# Reading an antibody interface on SpoVG, one mutation at a time

The most distinctive residue of this site is a loop lysine, which the antibody surrounds with a tryptophan, an aspartate and several hydrogen-bonding groups. It belongs to the target, the putative septation protein SpoVG from an Acidobacteriota bacterium. All structures and outcomes here are computed, and none has been checked by experiment.

Target sequence: MEITDVKVIPVEDEKLKAFVSIVFDQCFVVTDIKVIHGPKGLFVSMPSKKRKDGTFKDIAHPLNNQMRQYLEEKVLTVYRQQVAGQAPTPAAPPGGAAPSGSPQGSGGGAGPSSGPEQAPSS

Starting Fv: VH: QVQLVQSGSELKKPGASVRISCKASGYTFINYAINWVRQAPGQGLEWMGWINADTGEATYAQAFTGRFVFSLDTSVNTAYLQINSLEAGDTAVYYCARDLGSGTTFLEYWGQGTLVTVSS VL: QSALTQPPSASGSPGQSVTISCTGTSSDIGSYKYLSWYQQHPGSAPKLIIYEANQRSSGVPDRFSGSKSGNTASLTVSGLQAEDEADYYCSSSDSDGLLVFGGGTKLTVL

A model of the two together, with the target as the first chain:
């Protein structure tokens, strides 16, 4: 299973750095992936749902360490390239635009209405 | 293919300093923090803290604030632990470790350990 | 301040099951999301065997299993083998990635 596309939308925030969509094998997309700035550095947060006990459960996630590292390396590489001022990409909208959802049009909504604190830390 | 290779054992006198290296390979160094763990002879594991490989900012466990200094050289993908003003109680094996690569701390990848012996 | 309590030793005969407990001081430290187990043979670095309370690390046999109930995590080694003789450490972290180890349990295979 291979990542065939990564779309990164940077956000101007201290902790929530970007929204991400990943396409696998040109035929399957996972949206609402995030790049988070935590105390140990940048990490990739998988889409999650809040459970009854107030904890979060990933609704899509890697099943082994090899896939986890592959996904993280791909996402963080694309993110760092975009924020380093590489060729124009769909970066965070300029001038007060709300954080946006996936660039694939998967949600088409406003940015994270649920707030950046959803992402698990450690 | 992730590897952490540490420098060799050290024999030091009290009051000296030592610097242990941890060279990383098989991943993008700045994407993952390096943790340090101490194990005195016949004792359990003690988490010492981590260094953020992107910013170089270190976080120390309370018992390790002072004589212990974490640092990096990202040009050679290497983390360092320096121990100043060595004491006999610093005799231990020191491990570097990298987490699984999320916001959590599960130490999947370990260096082989570096024995530091402090003896008069 | 978080503390993890393990029995200092455990033992079993080949083919039996052994369970090692790890008890935290609060339910927050006992969250499945932050719990892990490490195996260490003499002279070797620790090896992560269980993460997120019950997920086996890559290459870990399925006779190793983890569970959690309240403030107690448990590591069960079924079908005990000679190579399972080692020290076992539970660990928990918090939301900031700060980590604590339990005191360790020496598992002896009789």
């Amino acid at each position: 299973m291979e990542i065939t596309d990564v779309k990164v939308i940077p956000v101007e925030d201290e902790k929530l750095k970007a929204f991400v969509s990943i396409v696998f094998d040109q035929c399957f997309v996972v949206t609402d992936i995030k790049v988070i700035h935590g105390p140990k550095g940048l990490f990739v947060s998988m889409p999650s749902k809040k459970r009854k006990d107030g904890t979060f459960k990933d609704i899509a996630h890697p099943l082994n360490n090899q896939m986890r590292q592959y996904l993280e390396e791909k996402v963080l590489t694309v993110y760092r390239q975009q924020v380093a001022g590489q060729a124009p990409t769909p970066a965070a909208p300029p001038g007060g635009a709300a954080p946006s959802g996936s660039p694939q049009g998967s949600g088409g909504g406003a940015g994270p209405s649920s707030g950046p604190e959803q992402a698990p830390s450690s | 293919q992730v590897q952490l290779v540490q420098s060799g054992s050290e024999l030091k006198k009290p009051g000296a300093s030592v610097r242990i290296s941890c060279k990383a390979s098989g991943y993008t160094f700045i994407n993952y923090a390096i943790n340090w763990v101490r194990q005195a002879p016949g004792q359990g594991l003690e988490w010492m803290g981590w260094i953020n490989a992107d910013t170089g900012e270190a976080t120390y466990a309370q018992a390790f604030t002072g004589r212990f200094v974490f640092s990096l050289d990202t040009s050679v993908n290497t983390a360092y632990l320096q121990i100043n003003s060595l004491e006999a109680g610093d005799t231990a094996v020191y491990y570097c470790a990298r987490d699984l690569g999320s916001g959590t701390t599960f130490l999947e990848y370990w260096g082989q350990g570096t024995l530091v012996t402090v003896s008069s | 301040q978080s503390a993890l309590t393990q029995p200092p030793s455990a033992s079993g005969s080949p083919g039996q099951s052994v369970t090692i407990s790890c008890t935290g001081t609060s339910s927050d430290i006992g969250s499945y999301k932050y719990l892990s187990w490490y195996q260490q043979h003499p002279g070797s670095a620790p090896k992560l065997i269980i993460y997120e309370a019950n997920q086996r690390s890559s290459g870990v046999p399925d006779r190793f299993s983890g569970s959690k109930s309240g403030n107690t995590a448990s590591l069960t080694v079924s079908g005990l083998q000679a190579e399972d003789e080692a020290d076992y450490y539970c660990s928990s972290s918090d939301s900031d990635g700060l980590l604590v180890f339990g005191g360790g349990t020496k598992l002896t295979v009789l």

Numbering runs sequentially along each chain, without an antibody scheme. Binder residues are labelled heavy or light, and the rest are the target's.

That lysine, K40, lies against heavy A33, W50 and N52, forms a salt bridge with heavy D99, and hydrogen-bonds to heavy T105 and the backbone of heavy T104. Nearby, a helix presents N65, Q69, E72, E73, L76 and R80 to the heavy-chain loops.

## 1. Heavy G to A at position 101

Heavy G101, in CDR-H3, only grazes E72. Alanine ranks about the same, so the starting design remains the running best. The new methyl rests on R68, and in a shifted pose heavy S102 meets F43 and hydrogen-bonds to E72. These added contacts bring no clear benefit.

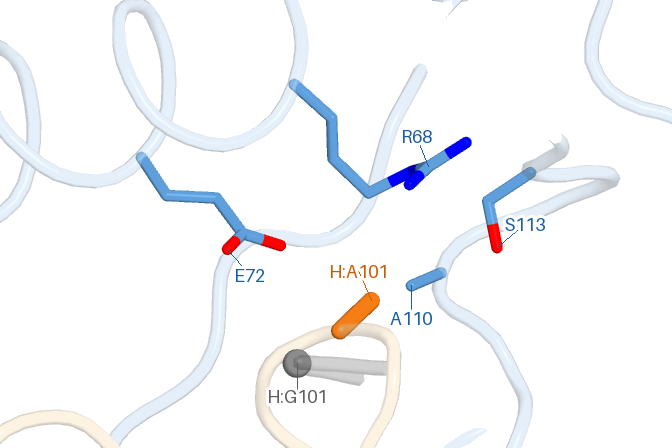
Heavy G to A at position 101 near R68 and E72, with the old residue gray, the new one orange and the target's residues blue. Each close-up shows one of several predicted models, with close polar atoms joined by dashes; the description keeps to bonds found in a majority of the models.

## 2. Heavy D to N at position 54

Heavy D54 in CDR-H2 forms a salt bridge with R80. Predicted affinity decreases sharply with asparagine, and the mutation is dropped. The variant has no reliable pose to inspect. Because asparagine keeps roughly the shape of aspartate, the lost negative charge is the likely cause.

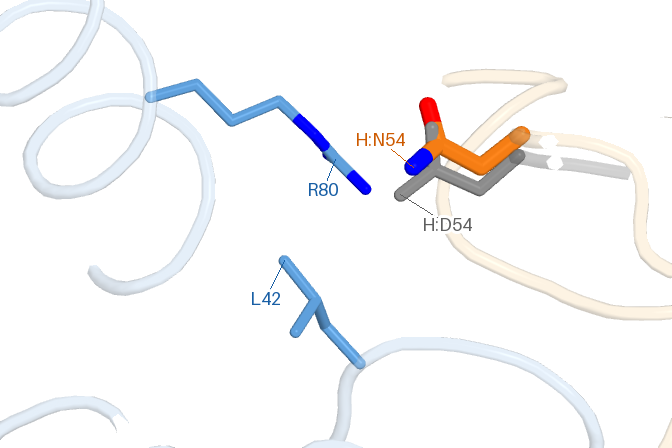
Heavy D to N at position 54, with target L42 and R80.

## 3. Light S to R at position 93

Light S93 sits in CDR-L3 and makes no lasting contact with the target. The arginine variant ranks lower, so serine stays. Its placement on the target is uncertain, and the contacts don't explain the loss, though a long, charged side chain might disturb neighboring loops.

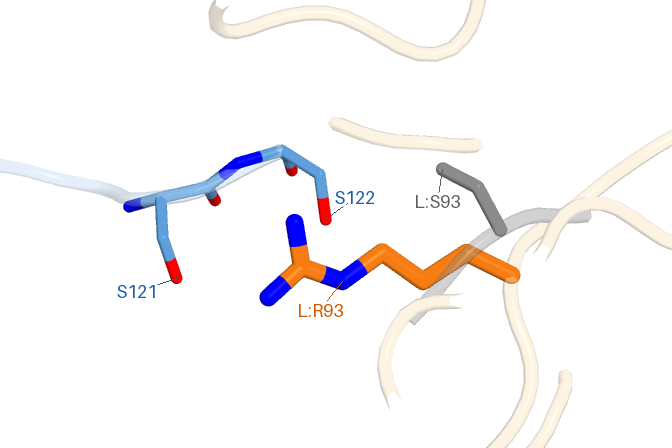
Light S to R at position 93, overlaid on the earlier pose, with target S121 and S122.

## 4. Heavy Y to F at position 32

In CDR-H1, heavy Y32 hydrogen-bonds to E72. Removing its hydroxyl is computed to be unfavorable, and tyrosine is kept. The phenyl ring lies against E72 and E73, while a change of pose lets heavy Y109 bond to Q69 and light D96 touch P39. Those gains apparently cannot replace a hydrogen bond to a carboxylate.

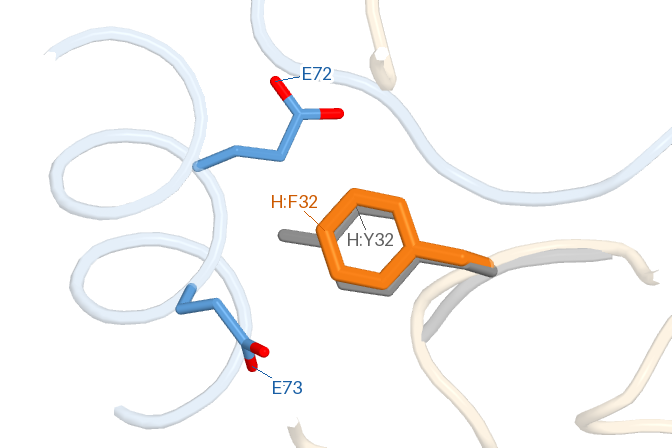
Heavy Y to F at position 32 beside target E72 and E73.

## 5. Heavy I to K at position 30

Heavy I30, also in CDR-H1, leans on R80. With lysine the predicted effect is neutral, and the running best is unchanged. The pose adjusts, and lysine still lies along R80, bringing like charges close. Its methylene groups may supply similar packing, with the flexible tip limiting repulsion.

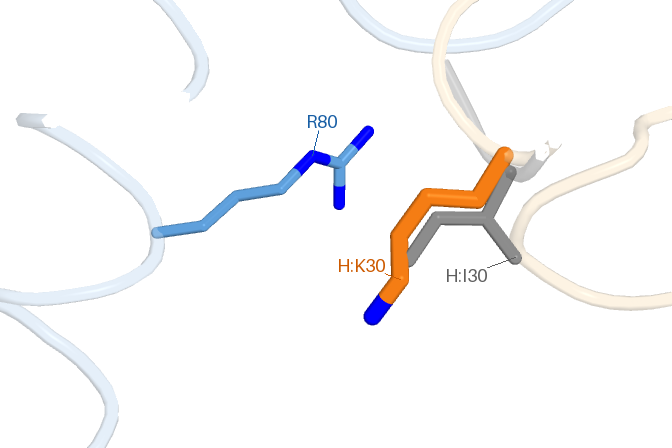
Heavy I to K at position 30 next to target R80.

## 6. Heavy Y to L at position 32

This step puts leucine in place of heavy Y32, the hydrogen-bond partner of E72. The variant underperforms badly in silico and is discarded. No dependable pose emerges. Leucine lacks the hydroxyl, and its branched, nonpolar shape may fit beside the glutamates less well than a flat ring.

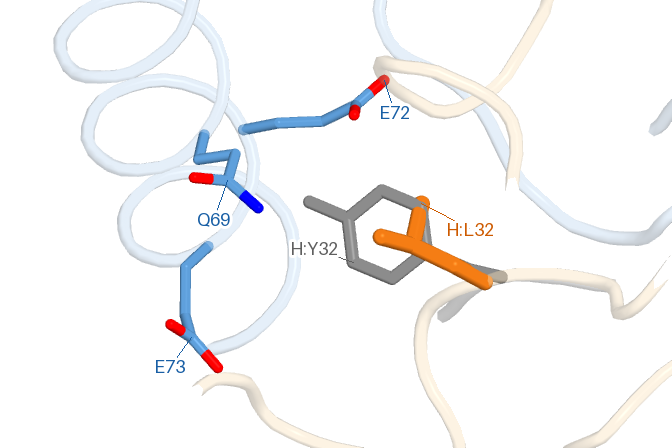
Heavy Y to L at position 32, with target Q69, E72 and E73.

## 7. Heavy S to P at position 102

Heavy S102 in CDR-H3 makes only glancing contact with K40 and F43. Proline ranks lower and is not carried forward. It settles against F43 and E72 as the binder moves, and heavy Y109 gains a hydrogen bond to Q69. Proline restricts the backbone and removes its NH donor, either of which could outweigh the added packing.

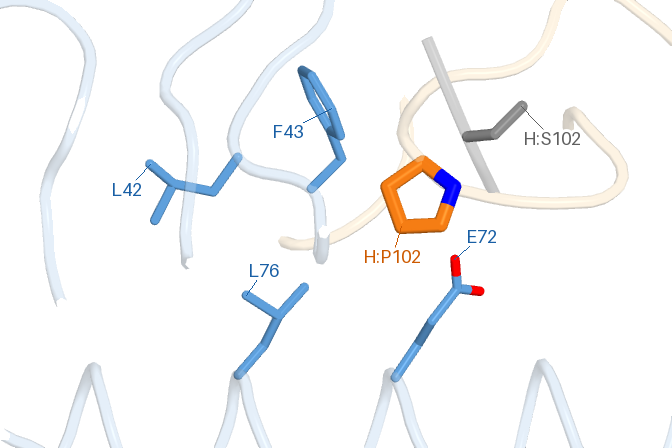
Heavy S to P at position 102 among target L42, F43, E72 and L76.

## 8. Heavy Y to T at position 109

At the end of CDR-H3, heavy Y109 just brushes N65 and Q69. The predicted effect of threonine is negative, so tyrosine remains. The variant cannot be placed with confidence. Such faint contacts hardly account for the loss, but the ring may help support the base of the loop.

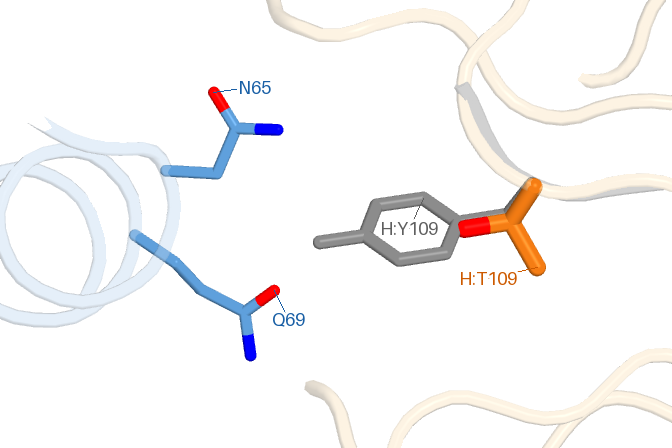
Heavy Y to T at position 109, overlaid on the earlier pose, with target N65 and Q69.

## 9. Heavy T to N at position 105

Heavy T105 in CDR-H3 hydrogen-bonds to K40. Asparagine ranks far lower and is rejected. The modelled complex has no trustworthy arrangement. An amide can accept a hydrogen bond from lysine, but it reaches farther than threonine's hydroxyl and may not fit the crowded space around K40.

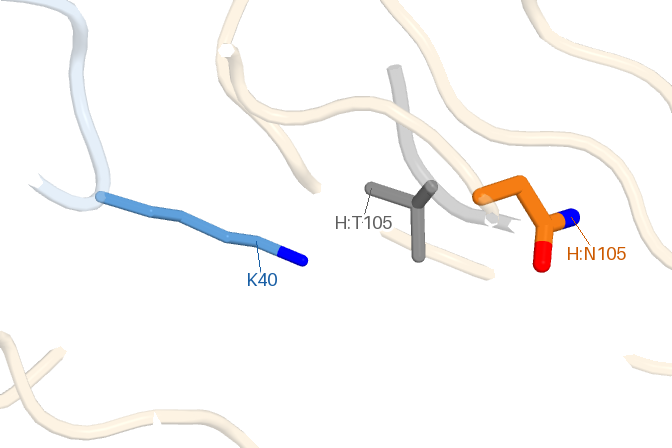
Heavy T to N at position 105 beside target K40.

## 10. Heavy G to V at position 101

Valine now replaces heavy G101, which scarcely reaches E72. Predicted affinity is essentially unchanged, and glycine stays. Valine contacts R68 and E72, while in the altered pose heavy S102 touches F43, bonds to the L42 backbone and uses its own backbone to bond to E72. As with alanine, there seems to be room here but little reward for filling it.

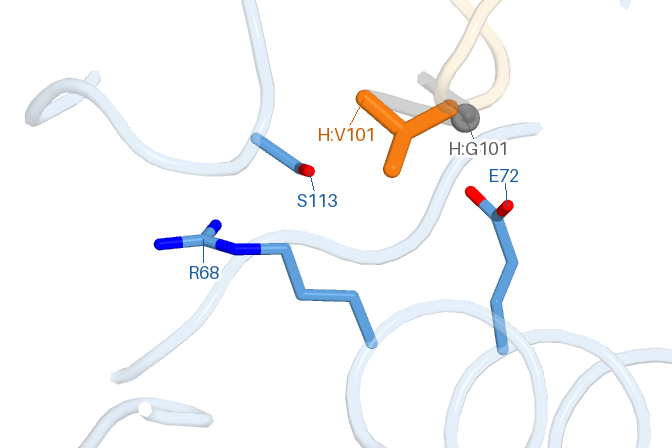
Heavy G to V at position 101 near target R68 and E72.

## 11. Light Y to S at position 51

Light Y51 is a framework residue in marginal contact with N65. Serine underperforms in silico and is set aside. It finds no consistent target partner, and the binder shifts so that heavy Y109 bonds to Q69. The large ring may brace CDR-H3 or the interface edge in a way serine cannot.

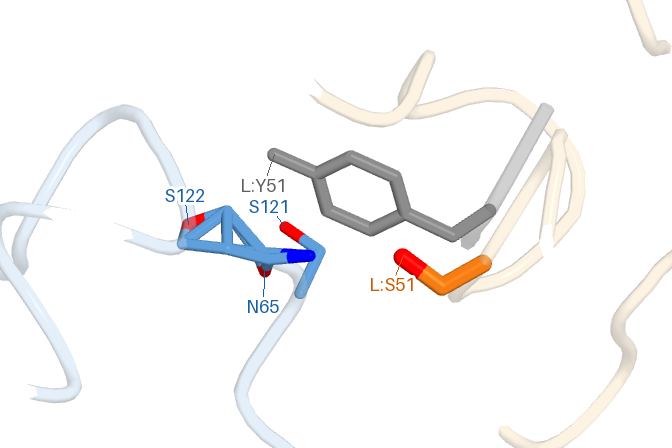
Light Y to S at position 51, with target N65, S121 and S122.

## 12. Heavy Y to G at position 32

Glycine removes the whole side chain that heavy Y32 uses to bond to E72. Predicted affinity decreases, and the running best keeps its tyrosine. In the new pose glycine only skims K40, heavy E108 presses on N65 and heavy Y109 bonds to Q69, but heavy N31 loses its hydrogen bond to E73.

Every replacement tried lacks the hydroxyl, which suggests that it matters. Glycine costs less than leucine, perhaps because a gap is easier to accommodate than a mismatched shape.

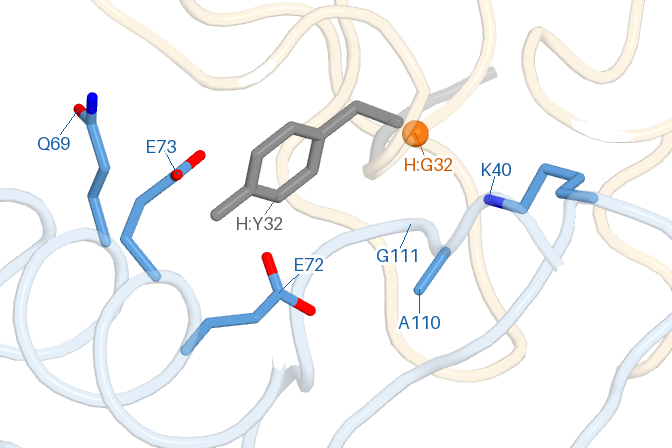
Heavy Y to G at position 32, with target K40, Q69, E72 and E73.

## 13. Heavy T to S at position 105

Serine trims a methyl from heavy T105, whose hydroxyl bonds to K40. The mutation is computed to be favorable, and this variant becomes the running best. The K40 bond survives, and the pose shifts so that heavy S102 meets F43 and bonds through its backbone to E72.

Similar gains in steps 1 and 10 did not lift the ranking, so they are an incomplete explanation. Taken with asparagine, the result suggests a tight spot that suits a compact hydroxyl.

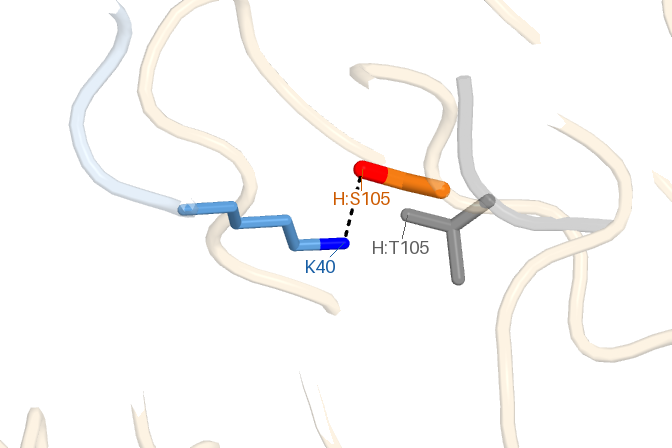
Heavy T to S at position 105 beside target K40.

## 14. Heavy S to Y at position 102

In the running best, heavy S102 touches F43, hydrogen-bonds to the V44 backbone and bonds through its own backbone to E72. With tyrosine, predicted affinity increases greatly, giving a new running best.

The ring nestles among V44, M46, R68, L71 and E72. The residue hydrogen-bonds to the backbones of R68 and E72 and keeps its own backbone bond to E72. It probably fills a partly hydrophobic hollow between strand and helix that serine and proline are too small to occupy.

As the pose moves, heavy Y32 adds packing and a hydrogen bond with E73, and heavy E108 rests against N65. The heavy G26 backbone bond to Q69 and the packing of heavy L100 against R68 are lost.

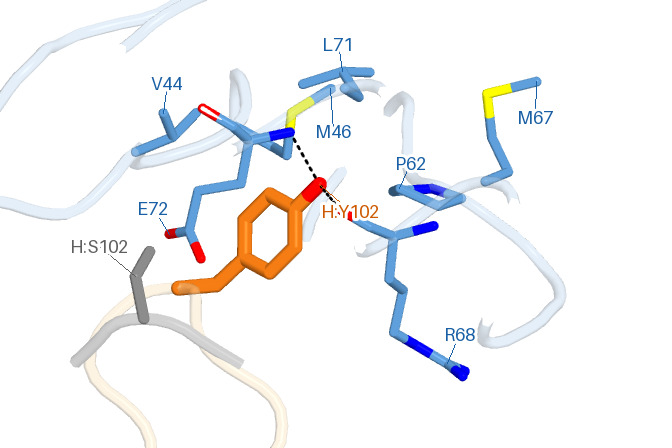
Heavy S to Y at position 102 among target V44, M46, R68, L71 and E72.

## 15. Heavy T to V at position 28

Heavy T28 in CDR-H1 hydrogen-bonds to E73 through both backbone and side chain. Valine ranks about level, so threonine is retained. Valine keeps the backbone bond and lies against E73. The shifted pose restores the heavy G26 bond to Q69, while heavy N31 and Y32 lose hydrogen bonds to E73 and heavy R98 loses its bond to Q69. The hydroxyl at position 28 therefore looks dispensable.

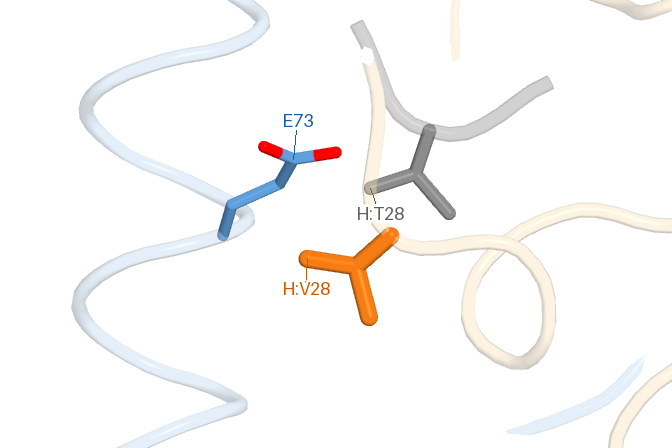
Heavy T to V at position 28 next to target E73.

## 16. Heavy L to E at position 100

Heavy L100 in CDR-H3 now has only slight contact with N65 and R68. The predicted effect of glutamate is strongly negative, and leucine stays.

Locally the new residue looks attractive, with a hydrogen bond to N65 and both a salt bridge and a backbone bond to R68. Heavy D99, F106 and Y109 also gain contacts with K40, N65 and Q69, respectively. However, the binder moves, and heavy Y32 loses its bond to E72 and its packing against E72 and E73. That disruption, perhaps with the cost of partly burying a charge, likely outweighs the gains.

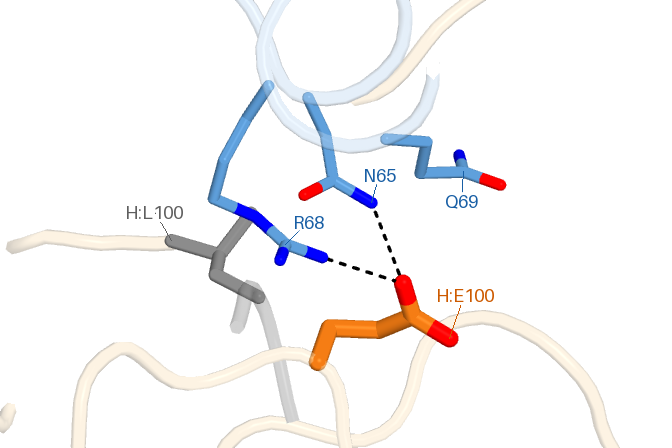
Heavy L to E at position 100, with target N65, R68 and Q69.

## The resulting design

The overall best comes from step 14 and carries two heavy-chain mutations, T to S at position 105 and S to Y at position 102. It ranks far higher than the start, and its interface is predicted with confidence.

Final Fv: VH: QVQLVQSGSELKKPGASVRISCKASGYTFINYAINWVRQAPGQGLEWMGWINADTGEATYAQAFTGRFVFSLDTSVNTAYLQINSLEAGDTAVYYCARDLGYGTSFLEYWGQGTLVTVSS VL: QSALTQPPSASGSPGQSVTISCTGTSSDIGSYKYLSWYQQHPGSAPKLIIYEANQRSSGVPDRFSGSKSGNTASLTVSGLQAEDEADYYCSSSDSDGLLVFGGGTKLTVL

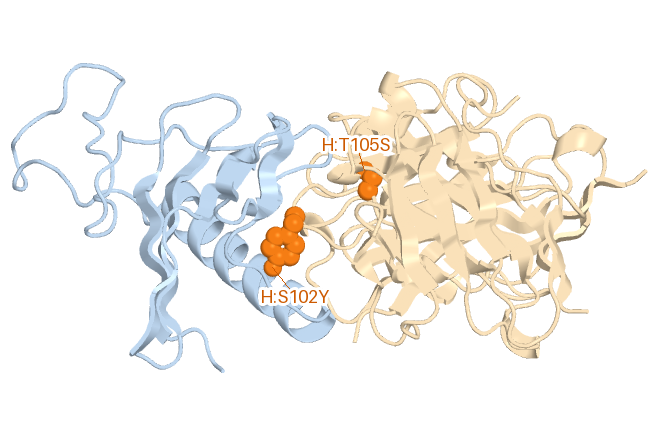
The whole final complex, with the target pale blue, the binder pale orange and the side chains that differ from the start as orange spheres.

## What this target wants from a binder

The predictions favor an interface carried by the heavy chain, with light Y51 adding a hydrogen bond to R68. The largest gain comes from tyrosine at heavy 102, which offers a ring to V44, M46 and L71 and a hydroxyl to the helix backbone. Around K40, the favored design keeps aromatic heavy W50 and acidic heavy D99, with a small hydroxyl side chain at heavy 105. Along the helix, the predictions favor tyrosine at heavy 32 for E72 and E73, and a negative charge at heavy 54 for R80.

Heavy positions 28, 30 and 101 tolerate the substitutions tried without clear gain. The models argue against neutralizing heavy D54, replacing heavy Y32, or placing asparagine at heavy 105, proline at heavy 102 or arginine at light 93. They also disfavor shrinking heavy Y109 or light Y51, however faint their starting contacts. Glutamate at heavy 100 is best avoided too, since a new salt bridge appears to be a poor trade when it pulls heavy Y32 away from the helix.